Nanobody mutations at the interface with a probable thymidylate kinase

This site on the probable thymidylate kinase of Methanobrevibacter smithii posed a mixed chemical problem. Loops rich in acidic residues lay beside helices bearing aromatic and polar side chains, so a binder had to cover greasy surface without stranding charges away from water. All structures and binding outcomes here were computed predictions, not measurements.

Target: MYIVFEGIDGAGKSTQINLLKDWLDQNGFDVETVVEPTDSEVGKLIRKILQRPDATTDRIQKTLGLLFAADRMLIMDKLNDDSKVILSDRSFISSLAYQEPAEWIEQINKYAKEPDLVLLLDVDVKTSVNRCSKEDEFENEEFLSKVKANYLDLISNFNHEIIDASTGVNKVSTDIKKAVAPYMGICPDCIR

Starting nanobody: EVQLVESGGGVVQPGGSLRLSCAASGITFSDFPMYWYRQAAGIERELIASISIDGSTYYVDSVKGRFTISRDNSENTMYLQMNSLRAEDTGLYYCAKLPSRVEDLLLFNLRRYLVWGQGTLVTVSS

Predicted complex (target, then binder):
Amino acid sequence: MYIVFEGIDGAGKSTQINLLKDWLDQNGFDVETVVEPTDSEVGKLIRKILQRPDATTDRIQKTLGLLFAADRMLIMDKLNDDSKVILSDRSFISSLAYQEPAEWIEQINKYAKEPDLVLLLDVDVKTSVNRCSKEDEFENEEFLSKVKANYLDLISNFNHEIIDASTGVNKVSTDIKKAVAPYMGICPDCIR
Amino acid sequence: EVQLVESGGGVVQPGGSLRLSCAASGITFSDFPMYWYRQAAGIERELIASISIDGSTYYVDSVKGRFTISRDNSENTMYLQMNSLRAEDTGLYYCAKLPSRVEDLLLFNLRRYLVWGQGTLVTVSS
């Protein structure tokens, strides 16, 4: 089972992944989390290149696009392990939502593993900006609005659930558990 | 509140020198890569120099050897020493920062996450 968490920055994906993992562990599932970039040699290179002083140049941005796609391919055996539940913080869907040009990004990610379920954590752009850490301020609301619109279009091609991430942490967690339960053979009406 | 305030612009003759400053507030300055951009009339802002957290520098070819970027983390200030100024160096000079956790952002459109100062005008004229 490959479940991906998607959403604009500040939607609370990492917190919710940890809460869902704990709940699935308690229900007897073998759960593994993935964060992109991964711990692969390519994932390590991505982190190094992101620190370059020229990282904002178009050439380096395109290089990183290719490396994110390669990083995903390197972990395909992990993502294809049917004995586990894989919870991923982002996927190739994030690349399609954020990166340009869309046709090229689609082509380089053509063979990426498709998720069994997409959880879109939906938060408005203003709330996203305000929820980011004091150190990670974003001022491009127009861009994040475009990314949010791209997400809504993209997820229509997959099994998905849209979660209102503007509510409290516990309410969001409960809503996620209720959305996931049918895919895991768990009674959703038994979740409190 | 994050604020980036540039200063040190002015009018200078060709071959002259200026030193620009960018004072930062509302952030842990040492945690952020810092950037200088330039905007000539009728042109989009262009990257001219940057300095990473570890002090690594980048310069575009047109300024390499003439401009020096530096940072003083104790004063929360970035500098651009501009020597051998030319008429084509005329423009608005902006400082900018990226978020500290760039690995949370996907690789395209890092420029969309830049936070900008107000700009300082440099005029190189005879």

Numbering runs sequentially along each chain rather than by an antibody scheme. Each mutant was made from, and compared with, the best design so far, called the reference.

1. Asn109Leu replaced a CDR3 residue that hydrogen-bonded to target Gln61 and the Tyr98 backbone, and rested on Phe143. For this binder, the mutation was predicted to hinder binding. No reliable pose emerged, but leucine lacks the amide that probably engaged the target backbone.

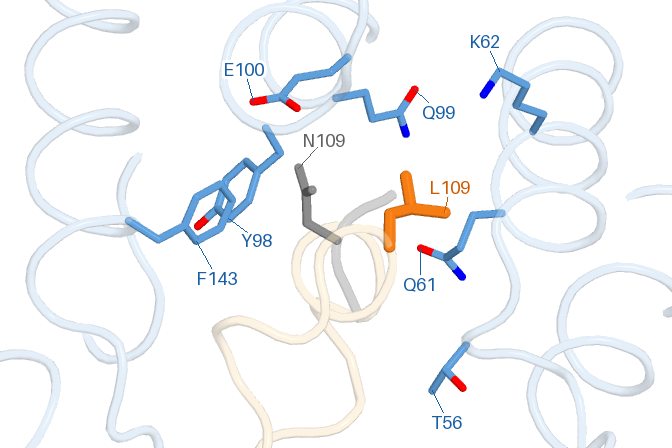
Asn109Leu overlaid on the reference pose, with the old side chain gray, the new one orange and target residues, including Gln61, Tyr98 and Phe143, blue. Throughout, dashed lines are the polar contacts of just the one model drawn; the text follows the consensus of the predictions, so the two can differ.

2. Asp104Phe/Tyr113Phe altered CDR3, where Asp104 grazed target Asp9, while Tyr113 hydrogen-bonded to Asp9 and leaned on Phe143. Binding was expected to decrease relative to the reference. The complex could not be modelled with confidence, and neither mutation could be singled out.

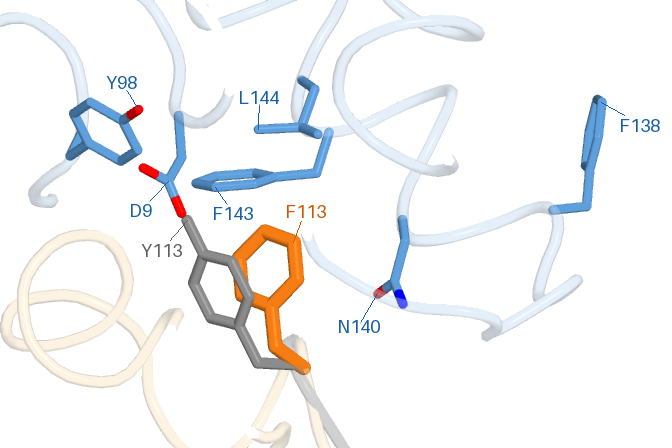
Tyr113Phe with target Asp9, Tyr98, Phe143 and Leu144.

3. Arg112Gly removed a CDR3 side chain that lay against target Phe143. With it in place, the binder was predicted to outperform the reference by a wide margin, and became the new reference. Gly112 only brushed Asn140 and Phe143, but binder Tyr37 gained a hydrogen bond to the target Thr56 backbone, and binder Leu107 and Asn109 met target Pro37 and Tyr98, respectively. Less bulk or more backbone freedom may have let the loop settle.

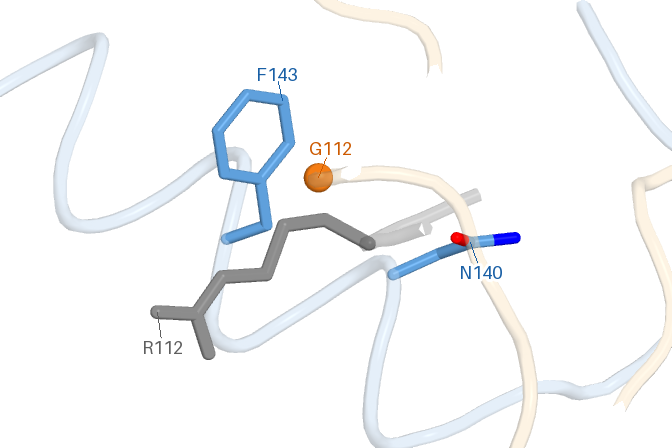
Arg112Gly with target Asn140 and Phe143.

4. Phe108Ile/Arg111Ala changed two CDR3 residues: Phe108 sat among target Phe68, Arg90, Ser94, Ser95, Tyr98 and Gln99, and Arg111 lay against Gln61, bonding to it through the backbone. The predicted call was worse. Ile108 missed Arg90 and Ser94, while Ala111 touched Thr56 and Gln61 without the hydrogen bond. A less well filled pocket was plausible, though this pair alone could not show it.

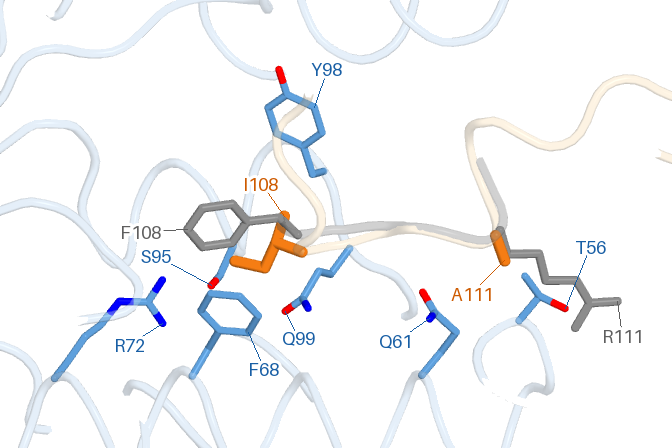
Phe108Ile/Arg111Ala with target Thr56, Gln61, Phe68 and Tyr98.

5. Ile27Lys/Leu98His combined a CDR1 position at the edge of target Glu135 with a CDR3 position packed against Thr56. The result was a worse predicted binder. Lys27 formed a salt bridge with target Asp136, but His98 hardly reached Thr56, and binder Tyr37 and Leu47 lost their respective contacts with Thr56 and Asp54. Those losses may have outweighed the new charge pair.

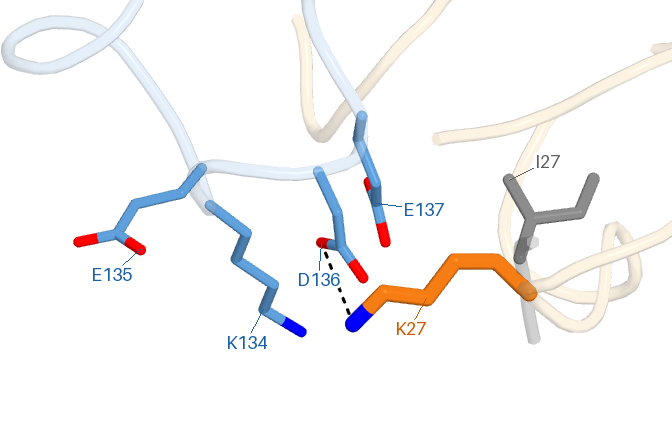
Ile27Lys with target Lys134, Glu135, Asp136 and Glu137.

6. Phe108Glu put a carboxylate where the ring had met target Phe68, Tyr98 and their neighbours. Introducing it lowered the predicted affinity. Glu108 formed a salt bridge with Arg72 and hydrogen bonds with Ser95 and Gln99, but approached the like-charged Glu36 and gave up packing against Arg90, Ser94 and Tyr98. The polar gains probably could not repay lost packing and the cost of burying a charge.

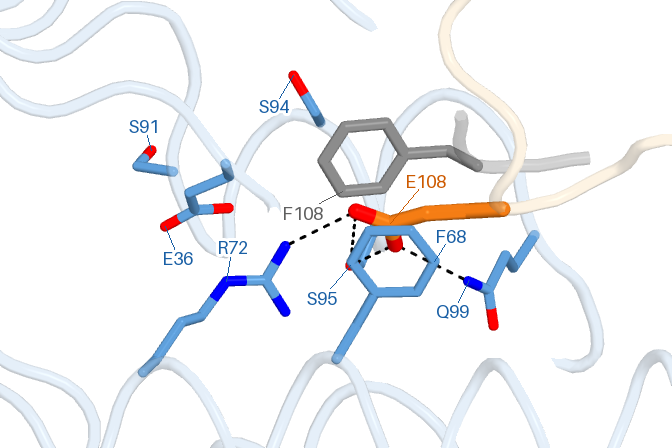
Phe108Glu with target Glu36, Phe68, Arg72, Ser95 and Gln99.

7. Pro99Ser exchanged a CDR3 proline that only skimmed target Glu137 and Asn140. For this binder, the change was computed to hinder binding severely. There was no dependable pose, and such light contacts did not explain the loss. Proline restricts the backbone, so it may have held CDR3 in shape.

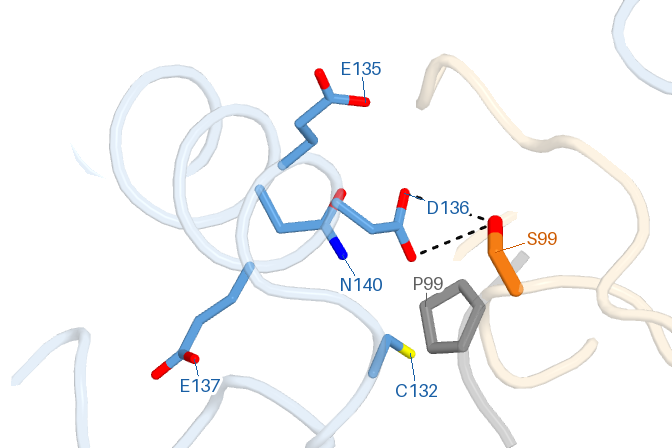
Pro99Ser with target Asp136, Glu137 and Asn140.

8. Phe108Ile, this time alone, replaced the ring lying between target Phe68, Arg90 and Tyr98. Binding was expected to fall below that of the reference. Ile108 kept most contacts but missed Arg90, and binder Leu107 left target Pro37. Hydrophobicity alone seemed insufficient without the reach of a flat ring.

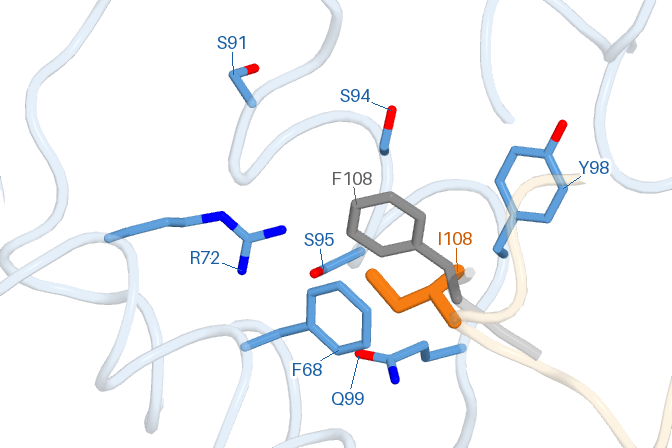
Phe108Ile with target Phe68, Ser94, Ser95, Tyr98 and Gln99.

9. Leu110His changed a CDR3 residue that covered target Ala55 and Thr56 while its backbone bonded to Gln61. With histidine there, the binder greatly underperformed the reference in the prediction. Its placement was uncertain, but a polar ring may have suited this small patch less well than an aliphatic side chain.

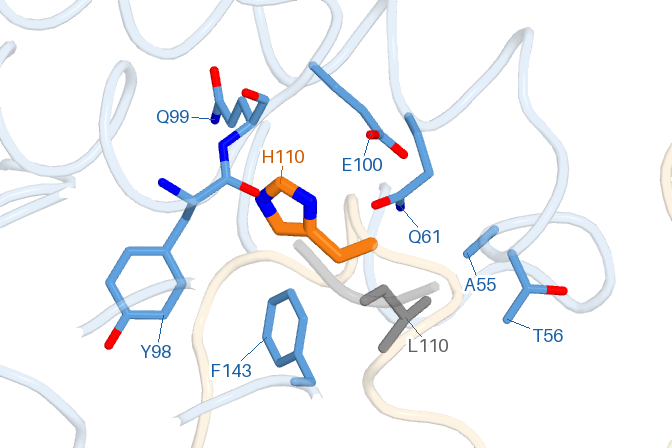
Leu110His overlaid on the reference pose, with target Ala55, Thr56 and Gln61.

10. Leu107Gly/Arg111Ala trimmed CDR3 side chains that touched target Pro37 and Gln61, respectively. The computed call was better, and both were carried forward. Gly107 grazed Leu50 and Phe68, while Ala111 kept the Gln61 packing and backbone bond and added Thr56. Reduced crowding might explain the gain, although neither mutation was tested alone.

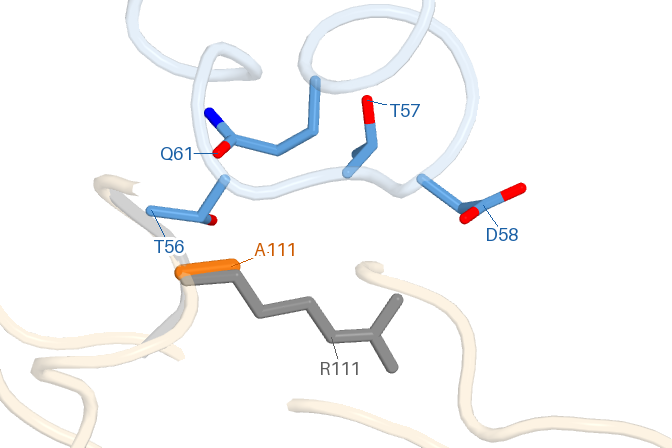
Arg111Ala with target Thr56, Thr57, Asp58 and Gln61.

11. Tyr58Lys/Gly112Pro replaced a CDR2 ring resting on target Pro53 and Asp54, together with the glycine near Asn140 and Phe143. This gave a far worse predicted binder, with no trustworthy pose. Lost aromatic packing, a stiffened CDR3 or both could have been responsible.

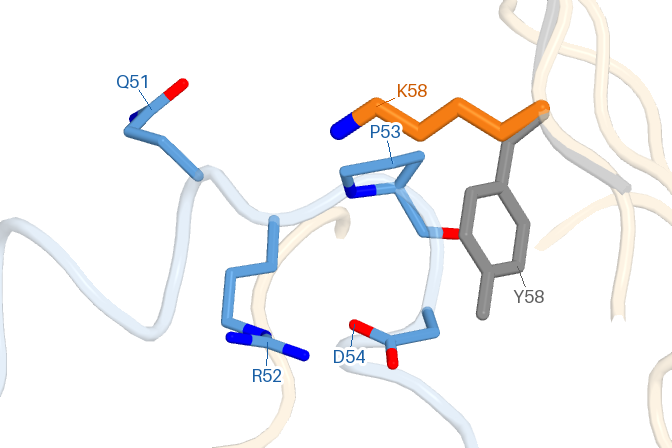
Tyr58Lys overlaid on the reference pose, with target Gln51, Arg52, Pro53 and Asp54.

12. Leu106Ile/Phe108Pro altered two CDR3 residues whose contacts both included target Arg90 and Tyr98. Introducing the pair sharply lowered the modelled affinity. Ile106 had only glancing contacts with Asp9, Glu36 and Arg90, and Pro108 lost Arg90 and Ser95 while keeping its backbone bond to Gln99. Packing around Arg90 had apparently loosened at both positions.

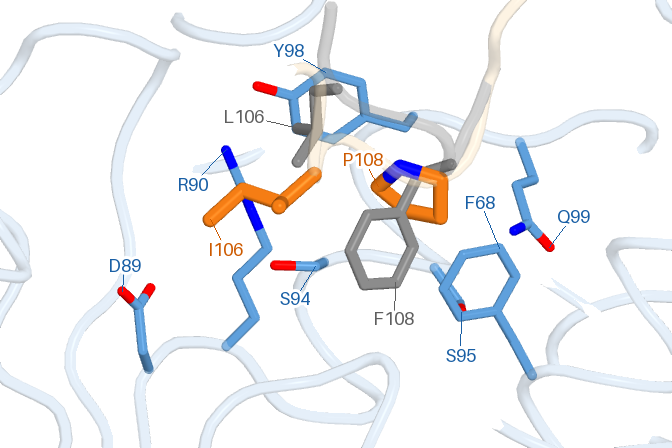
Leu106Ile/Phe108Pro with target Phe68, Arg90, Tyr98 and Gln99.

13. Leu106Ile/Phe108Ile changed the same partners of target Arg90 and Tyr98. For this binder, the pair was predicted to hinder binding, though less than mutant 12 did. Ile106 again scarcely reached Arg90, and Ile108 made the same contacts as Pro108. Since only position 108 differed, proline's extra penalty may have come from backbone strain.

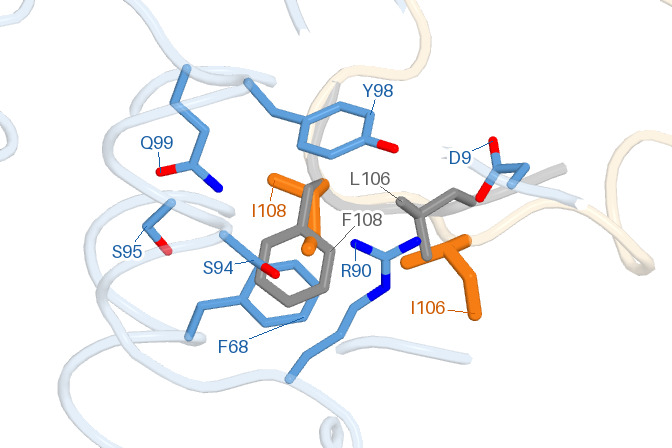
Leu106Ile/Phe108Ile with target Asp9, Phe68, Arg90 and Tyr98.

14. Asn109Val/Val115His replaced the CDR3 asparagine bonded to the target Tyr98 backbone and a valine lying against Glu139. Binding was expected to drop steeply relative to the reference. No clear pose was obtained. Loss of the amide would fit mutant 1 too, but His115 could have contributed.

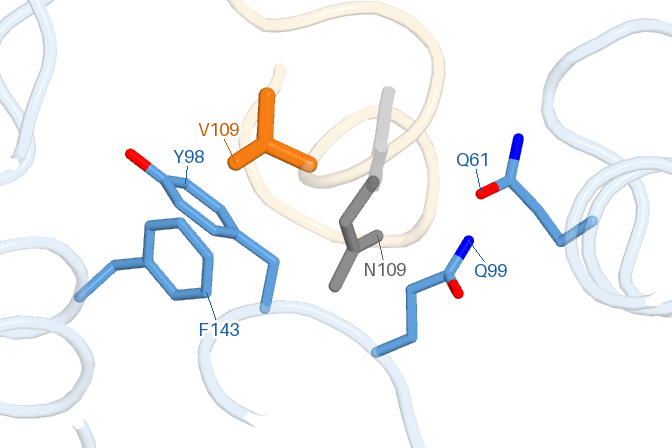
Asn109Val with target Gln61, Tyr98, Gln99 and Phe143.

15. Asp31His/Tyr58His changed a CDR1 acid close to target Glu135 and the CDR2 tyrosine on Pro53 and Asp54. With both in place, the binder was predicted to underperform the reference. His31 removed the like-charge pairing, and binder Thr28 gained a hydrogen bond to Glu135, but His58 retained only Pro53. The smaller ring may have cost more than the charge relief returned.

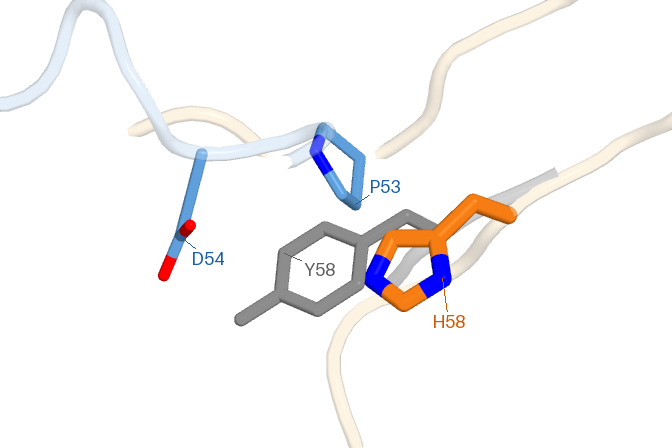
Tyr58His with target Pro53 and Asp54.

16. Ser100Arg/Tyr113Leu altered CDR3, where Ser100 had no persistent target contact and Tyr113 bonded to target Asp9 while packing against it, Phe143 and Leu144. The predicted call was better, and the pair was kept. Arg100 formed salt bridges with Asp9 and Glu139 and lay along Glu137, while Leu113 retained Phe143. Binder Val2 shifted from target Glu139 to Phe138, and binder Phe32 met Asp136. Arginine plausibly took over as the partner of Asp9, but the two effects were not separated.

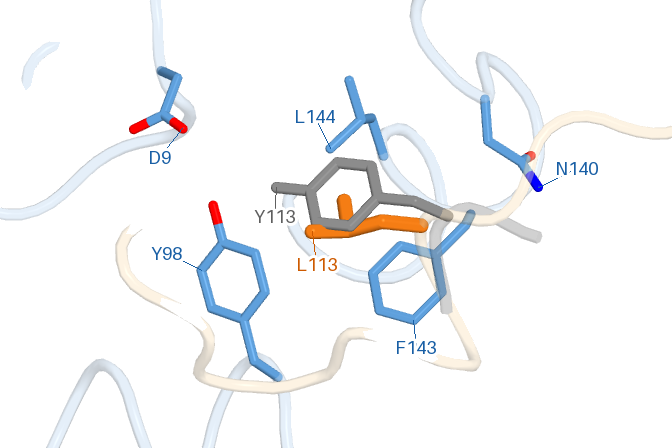
Tyr113Leu with target Asp9, Tyr98, Phe143 and Leu144.

The best design overall carried Ser100Arg/Leu107Gly/Arg111Ala/Arg112Gly/Tyr113Leu. It had a confidently modelled interface and was predicted to bind far better than the start.

Final nanobody: EVQLVESGGGVVQPGGSLRLSCAASGITFSDFPMYWYRQAAGIERELIASISIDGSTYYVDSVKGRFTISRDNSENTMYLQMNSLRAEDTGLYYCAKLPRRVEDLLGFNLAGLLVWGQGTLVTVSS

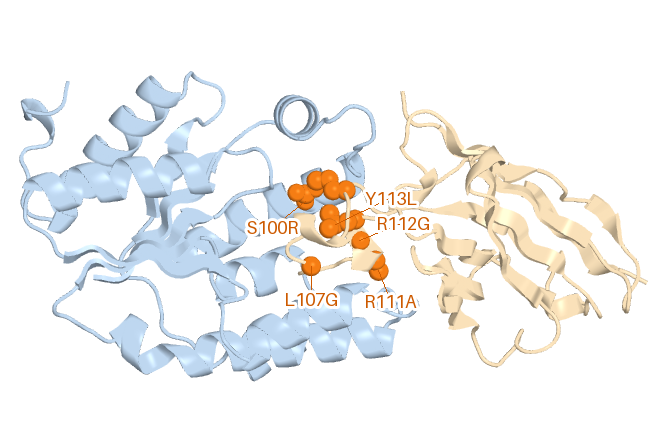
The final complex, with the target pale blue, the binder pale orange and side chains that differ from the start as orange spheres.

The predictions favored an interface carried by CDR3: an aromatic ring at binder position 108 in the pocket lined by target Phe68, Arg90 and Tyr98, an amide at 109 for the Tyr98 backbone, leucine at 110 over Ala55, and proline at 99. On the weaker evidence of paired mutations, they also favored binder Leu106 beside target Arg90 and binder Tyr58 over target Pro53 and Asp54.

Around that core they favored small residues, most clearly glycine at 112, and jointly glycine at 107 and alanine at 111. Arginine at 100, facing the acidic loops, was favored together with leucine at 113. The changes to avoid were smaller or charged residues at 108, aliphatic ones at 109, histidine at 110 and serine at 99. New salt bridges did not rescue predicted binding in the mutants that gave up packing in the pocket or at target Thr56.